Editing a nanobody against a MerR-type protein

The target is an HTH merR-type domain-containing protein from Actinomycetes.

Target sequence: MLIGEFAHRTGVSARALRHYEDQGLLEPVRDTNGYRHYDASDVTVVDQIQAMISAGLGTNMIRRYLDCARTGVHGTSLELCPDLRSELDRIAARLTRQQAAVAATRQRLAELTGTQLVTDERADTLG

Starting nanobody, numbered sequentially along the chain: EVQLVESGGGLVQAGGSLRLFCAASGFILANRTSAWLRQAPGKRREWVALIYESGNTYYADSVKDRFTISRDNAKNTVSLQMNSLKPEDTAIYFCARKYRGGRLLWGQGTQVTVSS

Computed backbone of the complex, before any changes:
Amino acid sequence: MLIGEFAHRTGVSARALRHYEDQGLLEPVRDTNGYRHYDASDVTVVDQIQAMISAGLGTNMIRRYLDCARTGVHGTSLELCPDLRSELDRIAARLTRQQAAVAATRQRLAELTGTQLVTDERADTLG
Amino acid sequence: EVQLVESGGGLVQAGGSLRLFCAASGFILANRTSAWLRQAPGKRREWVALIYESGNTYYADSVKDRFTISRDNAKNTVSLQMNSLKPEDTAIYFCARKYRGGRLLWGQGTQVTVSS
Repeated sequence: MLIGEFAHRTGVSARALRHYEDQGLLEPVRDTNGYRHYDASDVTVVDQIQAMISAGLGTNMIRRYLDCARTGVHGTSLELCPDLRSELDRIAARLTRQQAAVAATRQRLAELTGTQLVTDERADTLG
Repeated sequence: EVQLVESGGGLVQAGGSLRLFCAASGFILANRTSAWLRQAPGKRREWVALIYESGNTYYADSVKDRFTISRDNAKNTVSLQMNSLKPEDTAIYFCARKYRGGRLLWGQGTQVTVSS
């Protein structure tokens, strides 16, 4: 199928698809006029790319490990790539540090304003 | 090991016919799009024909009605029947196939030479 139909089927823009090709993530077959030809199983590849982008992987990482991705009932997983597991752990650790830094900044702001952080899950219907 | 190997190239007289074969090892061809491309001396590589996983086919205007791409799922091959050959068809012909991760796998090519 050509890029217009493929964009419709995947729910991503034609611009995003051209970007994936430019980044070496998805390589359509090009005809003489330069039109891009995708097959139906490329839909799964787009889902895998989007899952890895959502997980915070950079383009170089996505390109390297794209063949490791599996799409199943619970979504896309990378369990069959042990080398990628250690890199995902590094990303998770970085995100944990960022979360702690954001929390510390919120606490300092609250101290400057005399306002306590008022996010109280226990004031809700948890009886 | 994953490979595509082209065969069937050679020297043929203008107006003659030739059949190219592309054999895959290490994977099944039928699940993804396969294509034939060619590169003439001093020119850019150009698309010739493709076959989708559905079996639908698509051809460059320059070869339409003369070339036929087909797939044999039982033999795990893609072929290109080339009829009414012209000297302009002289090129190295490459088999390409969509592979895991949406990338193309390429063969090394087979030479076709059409003499006048």

All structures and binding changes here are computed predictions, unconfirmed by measurement.

Q: Does the E53D+Y58H variant bind more tightly than the starting nanobody?

A: Yes, it is predicted to bind more tightly, and it becomes the incumbent. The start has no reliable placement on the target, but with these CDR2 edits one emerges. The shorter D53 hydrogen-bonds to the backbone of target A40 and rests against target D39 despite their shared charge. H58 makes no lasting contact, though neither edit is tested alone.

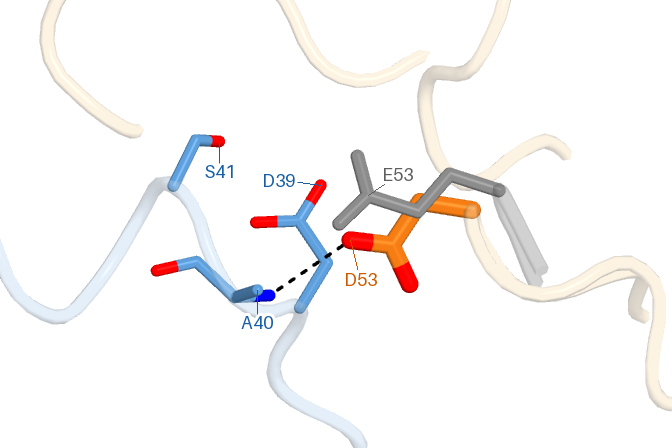
E53D beside target D39, A40 and S41, with the old side chain gray, the new one orange and target residues blue. Each close-up shows one of several predicted models, with close polar atoms joined by dashes; a bond that most other predictions lack is treated as absent in the text.

Q: Is G101A+G102S+L104V at least as good as the incumbent?

A: No, its predicted binding falls far short. In the incumbent's CDR3, G101 grazes target L25, V45 and L66, while G102 and L104 hydrogen-bond through their backbones to target E27. L104 also lies against target E27 and V29. The variant cannot be placed reliably, so contacts do not reveal which edit hurts.

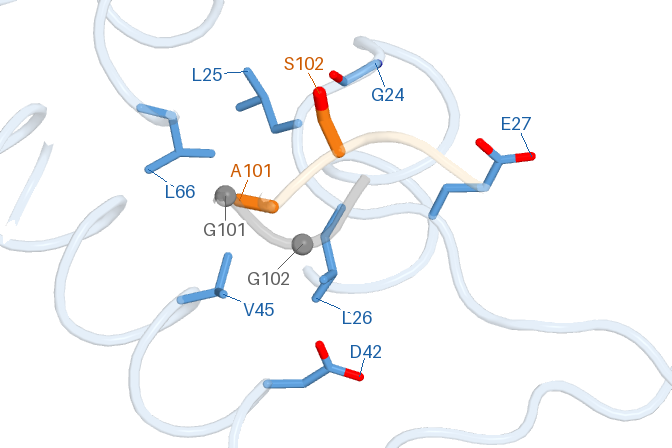
G102S and G101A near target L25, E27, V45 and L66.

Q: Would you expect F27Y+G101F+G102F to help the nanobody engage the target?

A: No, it is expected to hinder engagement. Binder F27, in CDR1, has no steady contact to lose. Replacing two flexible CDR3 glycines with aromatic residues may disturb the backbone bond to target E27, but there is no dependable bound model to check.

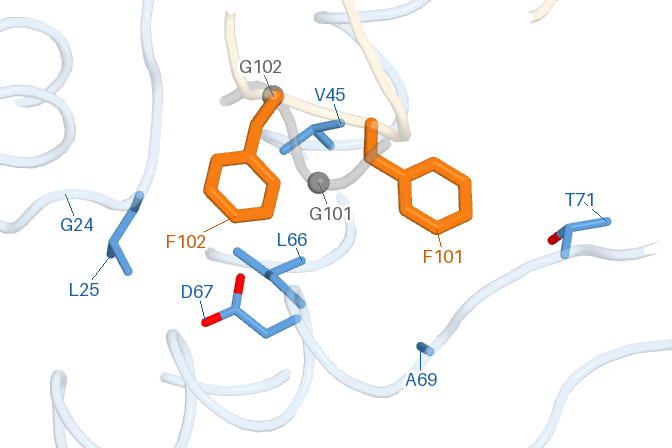
G102F and G101F near target L25, V45, L66 and D67.

Q: Would S34M+Y52S+K98R bind better or worse than the incumbent?

A: Far worse, by prediction, with no settled binding mode. In the incumbent, S34 of CDR1 makes no steady contact, Y52 of CDR2 touches and hydrogen-bonds to target H37, and K98 of CDR3 bonds to the target's E27 backbone and forms a salt bridge with its D42. Disturbing either contact site could explain the loss.

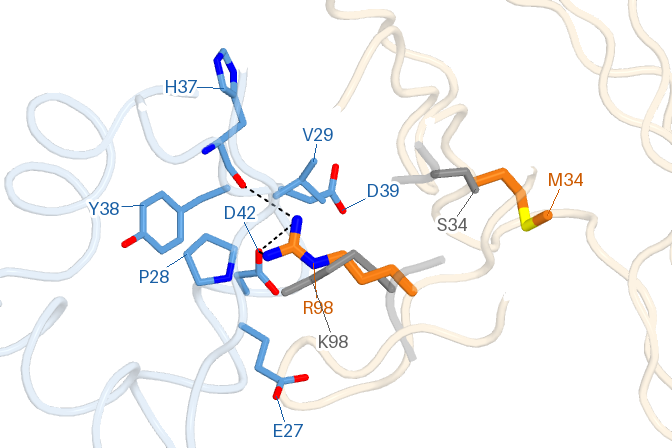
K98R and S34M with target E27, H37, D39 and D42.

Q: G101F+G102M: keep or toss?

A: Toss; computed binding worsens sharply, and no clear placement remains. Hydrophobic side chains might seem suited to target L25, V45 and L66, but this bulky pair may not fit the loop's shape there.

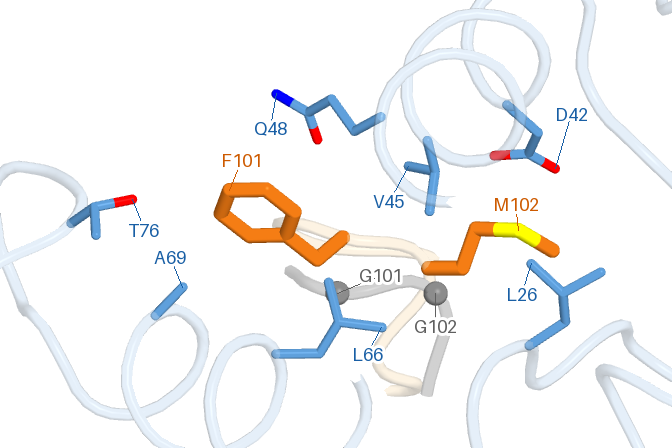
G101F and G102M near target L26, D42, V45 and L66.

Q: Does Y52G+G101A+G102H bind more tightly than the incumbent?

A: Yes, far more tightly in the prediction, and all three edits carry forward. A101 takes over the backbone bond to target E27 and nestles against target D42 and V45. H102 reaches the target's L25, L26 and L66 and hydrogen-bonds to its D67, as a ring with polar nitrogens can.

G52 gives up the contact with target H37, which binder H58 now touches. Binder R32 gains contact with target D39 and a salt bridge to target D42, while binder R103 loses its bridge to target D67. Removing the tyrosine may let the interface resettle, but no single edit can take the credit.

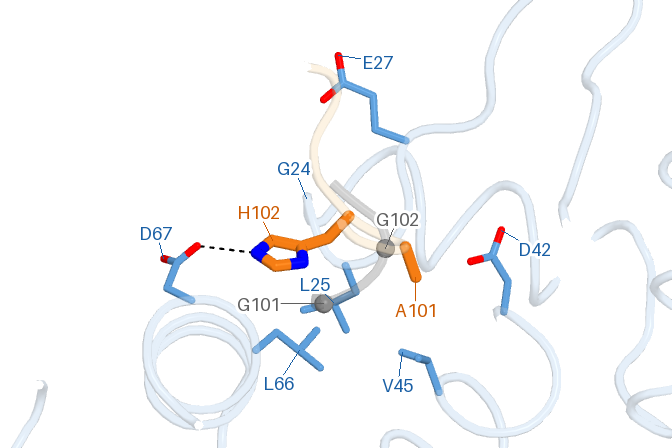
G102H and G101A with target L25, E27, D42, V45, L66 and D67.

Q: Does Y59L+L104F at least match the incumbent?

A: No, it is predicted to fall well below it, with no trustworthy pose. Y59 in CDR2 and L104 in CDR3 make backbone hydrogen bonds to target T32 and E27, respectively. New side chains can still displace such bonds, and phenylalanine may be too large where leucine meets target E27 and V29.

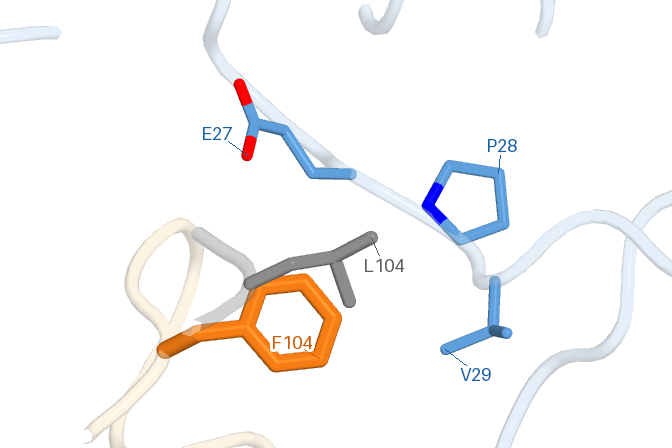
L104F beside target E27, P28 and V29.

Q: Should T33N+D53Y help the nanobody engage the target?

A: No, modelled engagement suffers greatly, and the placement becomes uncertain. T33 in CDR1 touches target V29 and hydrogen-bonds to target D39 through both backbone and side chain, a geometry asparagine may not reproduce. D53Y removes a like-charge pairing with target D39, but adds bulk and risks the bond to target A40.

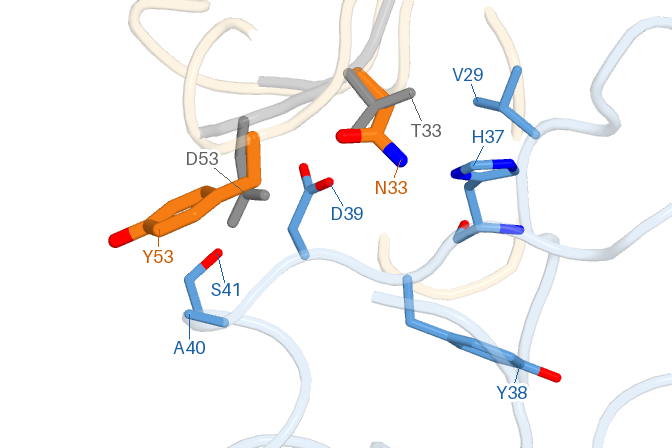
D53Y and T33N, laid onto the earlier design's pose, near target V29, D39 and A40.

Q: Would H102G+L104V bind better or worse than the incumbent?

A: Better, according to the prediction, so it becomes the incumbent. G102 sheds the histidine's contacts and regains the backbone bond to target E27, while the smaller V104 keeps leucine's contacts. Binder K98 now touches target D39, binder R100 bonds to the backbone of target G72, and binder R103 leans on target R70, although binder R32 loses its salt bridges.

Glycine's flexibility may let CDR3 settle more favorably. The rejected G101A+G102S+L104V variant differs from this one only in having Y52 and S102, which implicates one or both in its failure.

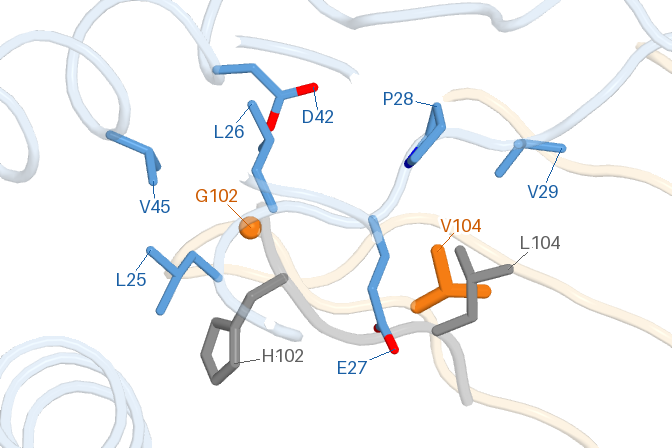
H102G and L104V with target L25, L26, E27 and V29.

Q: T33P+A101G: keep or toss?

A: Toss; predicted binding drops steeply, leaving no convincing pose. Proline lacks both threonine's hydroxyl and its backbone NH, so it probably disrupts the hydrogen bonds to target D39. A101G also trims a residue that, in the incumbent, rests on target R70.

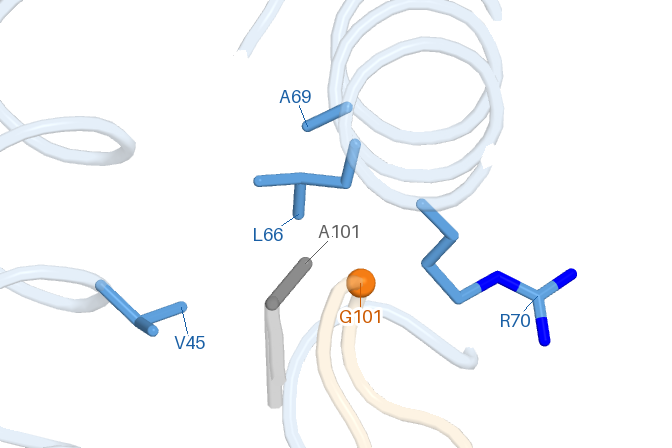
A101G, laid onto the earlier design's pose, near target V45, L66, A69 and R70.

Q: Does Y99N+G102E bind more tightly than the incumbent?

A: No, computed binding is much weaker, and the variant finds no definite position. Y99 in CDR3 lies against target R70, and asparagine offers less surface for that. Glutamate at binder position 102 brings negative charge near target E27 and may also strain the backbone bond to it.

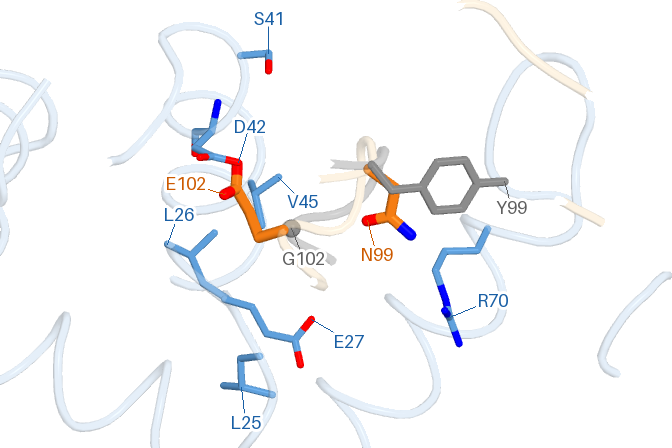
G102E and Y99N, laid onto the earlier design's pose, with target E27, D42 and R70.

Q: If the incumbent sets the bar, does R100S+G102L clear it?

A: No, it misses by a wide margin in the prediction. R100 lies along target R70 and bonds to the target backbone at R70 and G72, whereas S100 only brushes target D42. Binder R103 also stops resting on target R70. L102 reaches target L25 and L66, the backbone bond to target E27 passes to binder A101, and binder R32 recovers its salt bridges. These gains apparently cannot repay the losses around target R70.

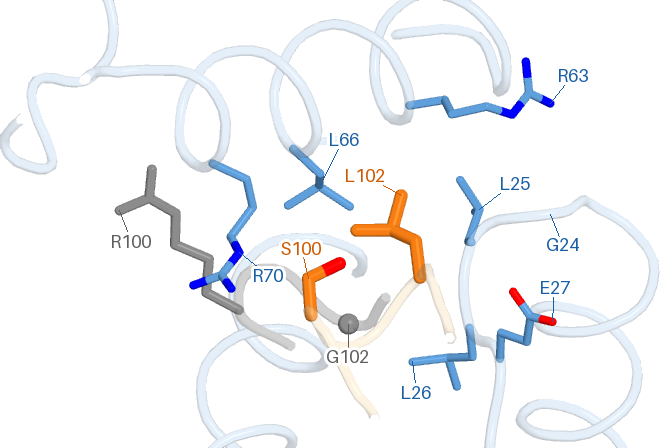
G102L and R100S with target L25, E27, L66 and R70.

Q: Would you expect H58Y+K98R to help engagement?

A: No, it is predicted to hinder it. Y58 covers target D31 and H37 as histidine does. R98 keeps lysine's links to target E27, V29 and D42, trading contact with target D39 for a bond to the target's H37 backbone. Binder R32 even gains salt bridges to target D39 and D42. The contacts do not readily explain the decline.

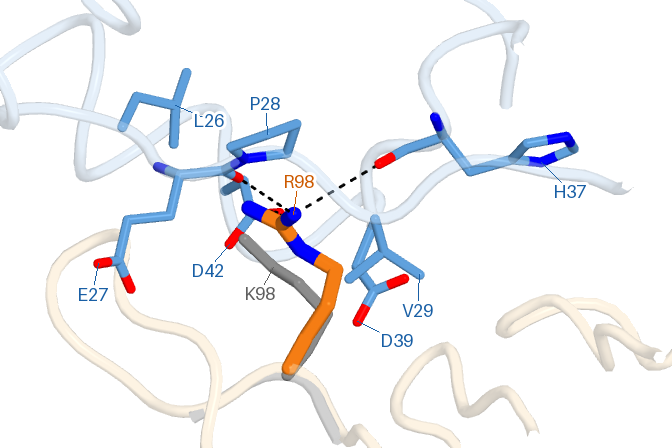
K98R among target E27, V29, H37, D39 and D42.

Q: Would K98R+A101G+V104L bind better or worse than the incumbent?

A: Much worse, as modelled. L104 keeps valine's contacts, and R98 keeps the bridge to target D42 but leaves target D39. G101 loses target R70 and merely skims target L25, V45 and L66. Binder R100 loses its bond to target G72, and binder R103 its packing against target R70. This suggests that alanine helps position the loop, though its effect is not isolated.

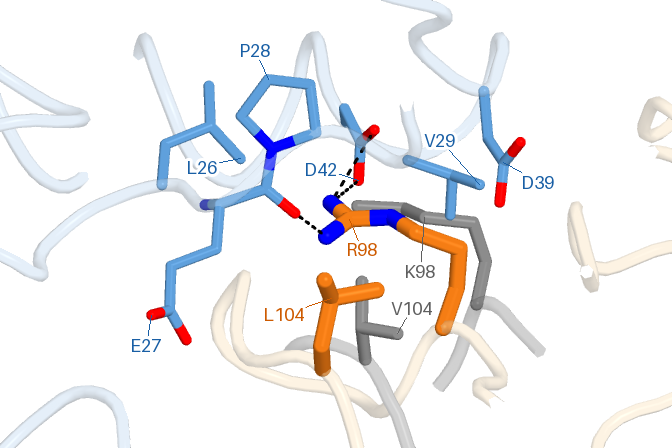
K98R and V104L with target E27, V29, D39 and D42.

Q: H58N+K98V: keep or toss?

A: Toss; expected binding is far poorer, with no reliable bound arrangement. Short, uncharged valine cannot replace lysine's salt bridge to target D42 or its bond to the target's E27 backbone. Asparagine may also cover target D31 and H37 less well than a ring.

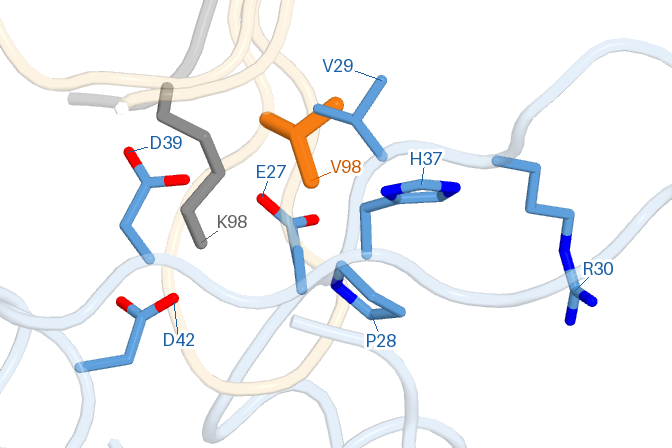
K98V, laid onto the earlier design's pose, near target E27, V29, D39 and D42.

The best design overall is Y52G+E53D+Y58H+G101A+L104V. It is predicted to bind far better than the start, with moderate confidence in its modelled interface.

Final sequence: EVQLVESGGGLVQAGGSLRLFCAASGFILANRTSAWLRQAPGKRREWVALIGDSGNTHYADSVKDRFTISRDNAKNTVSLQMNSLKPEDTAIYFCARKYRAGRVLWGQGTQVTVSS

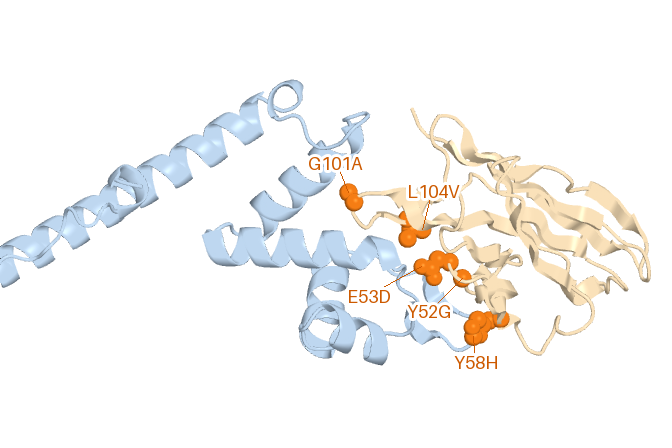
The final complex, with the target pale blue, the binder pale orange and side chains that differ from the start as orange spheres.

The predictions favor a CDR3 whose backbone can bond to target E27, with compact residues at the approach: A101, G102 and V104. Histidine at 102 and leucine at 104 are workable, but less favored as a pair. Binder K98 supplies the charge for target D42, while binder Y99, R100, A101 and R103 gather around target R70, with R103 also bridging to target D67.

Elsewhere, they favor the hydroxyl of binder T33 at target D39, a short hydrogen-bond acceptor at binder 53 for target A40, and glycine at binder 52. The binder's W47, L50 and H58 provide rings and nonpolar surface across target V29 to T32 and H37, and its Y59 and A60 meet target T32.

The predictions disfavor variants with paired bulky residues at binder 101 and 102, replacements of binder T33 or K98 (even K98R), or weakened contact with target R70. Because every variant combines edits, these preferences for single positions remain inferences.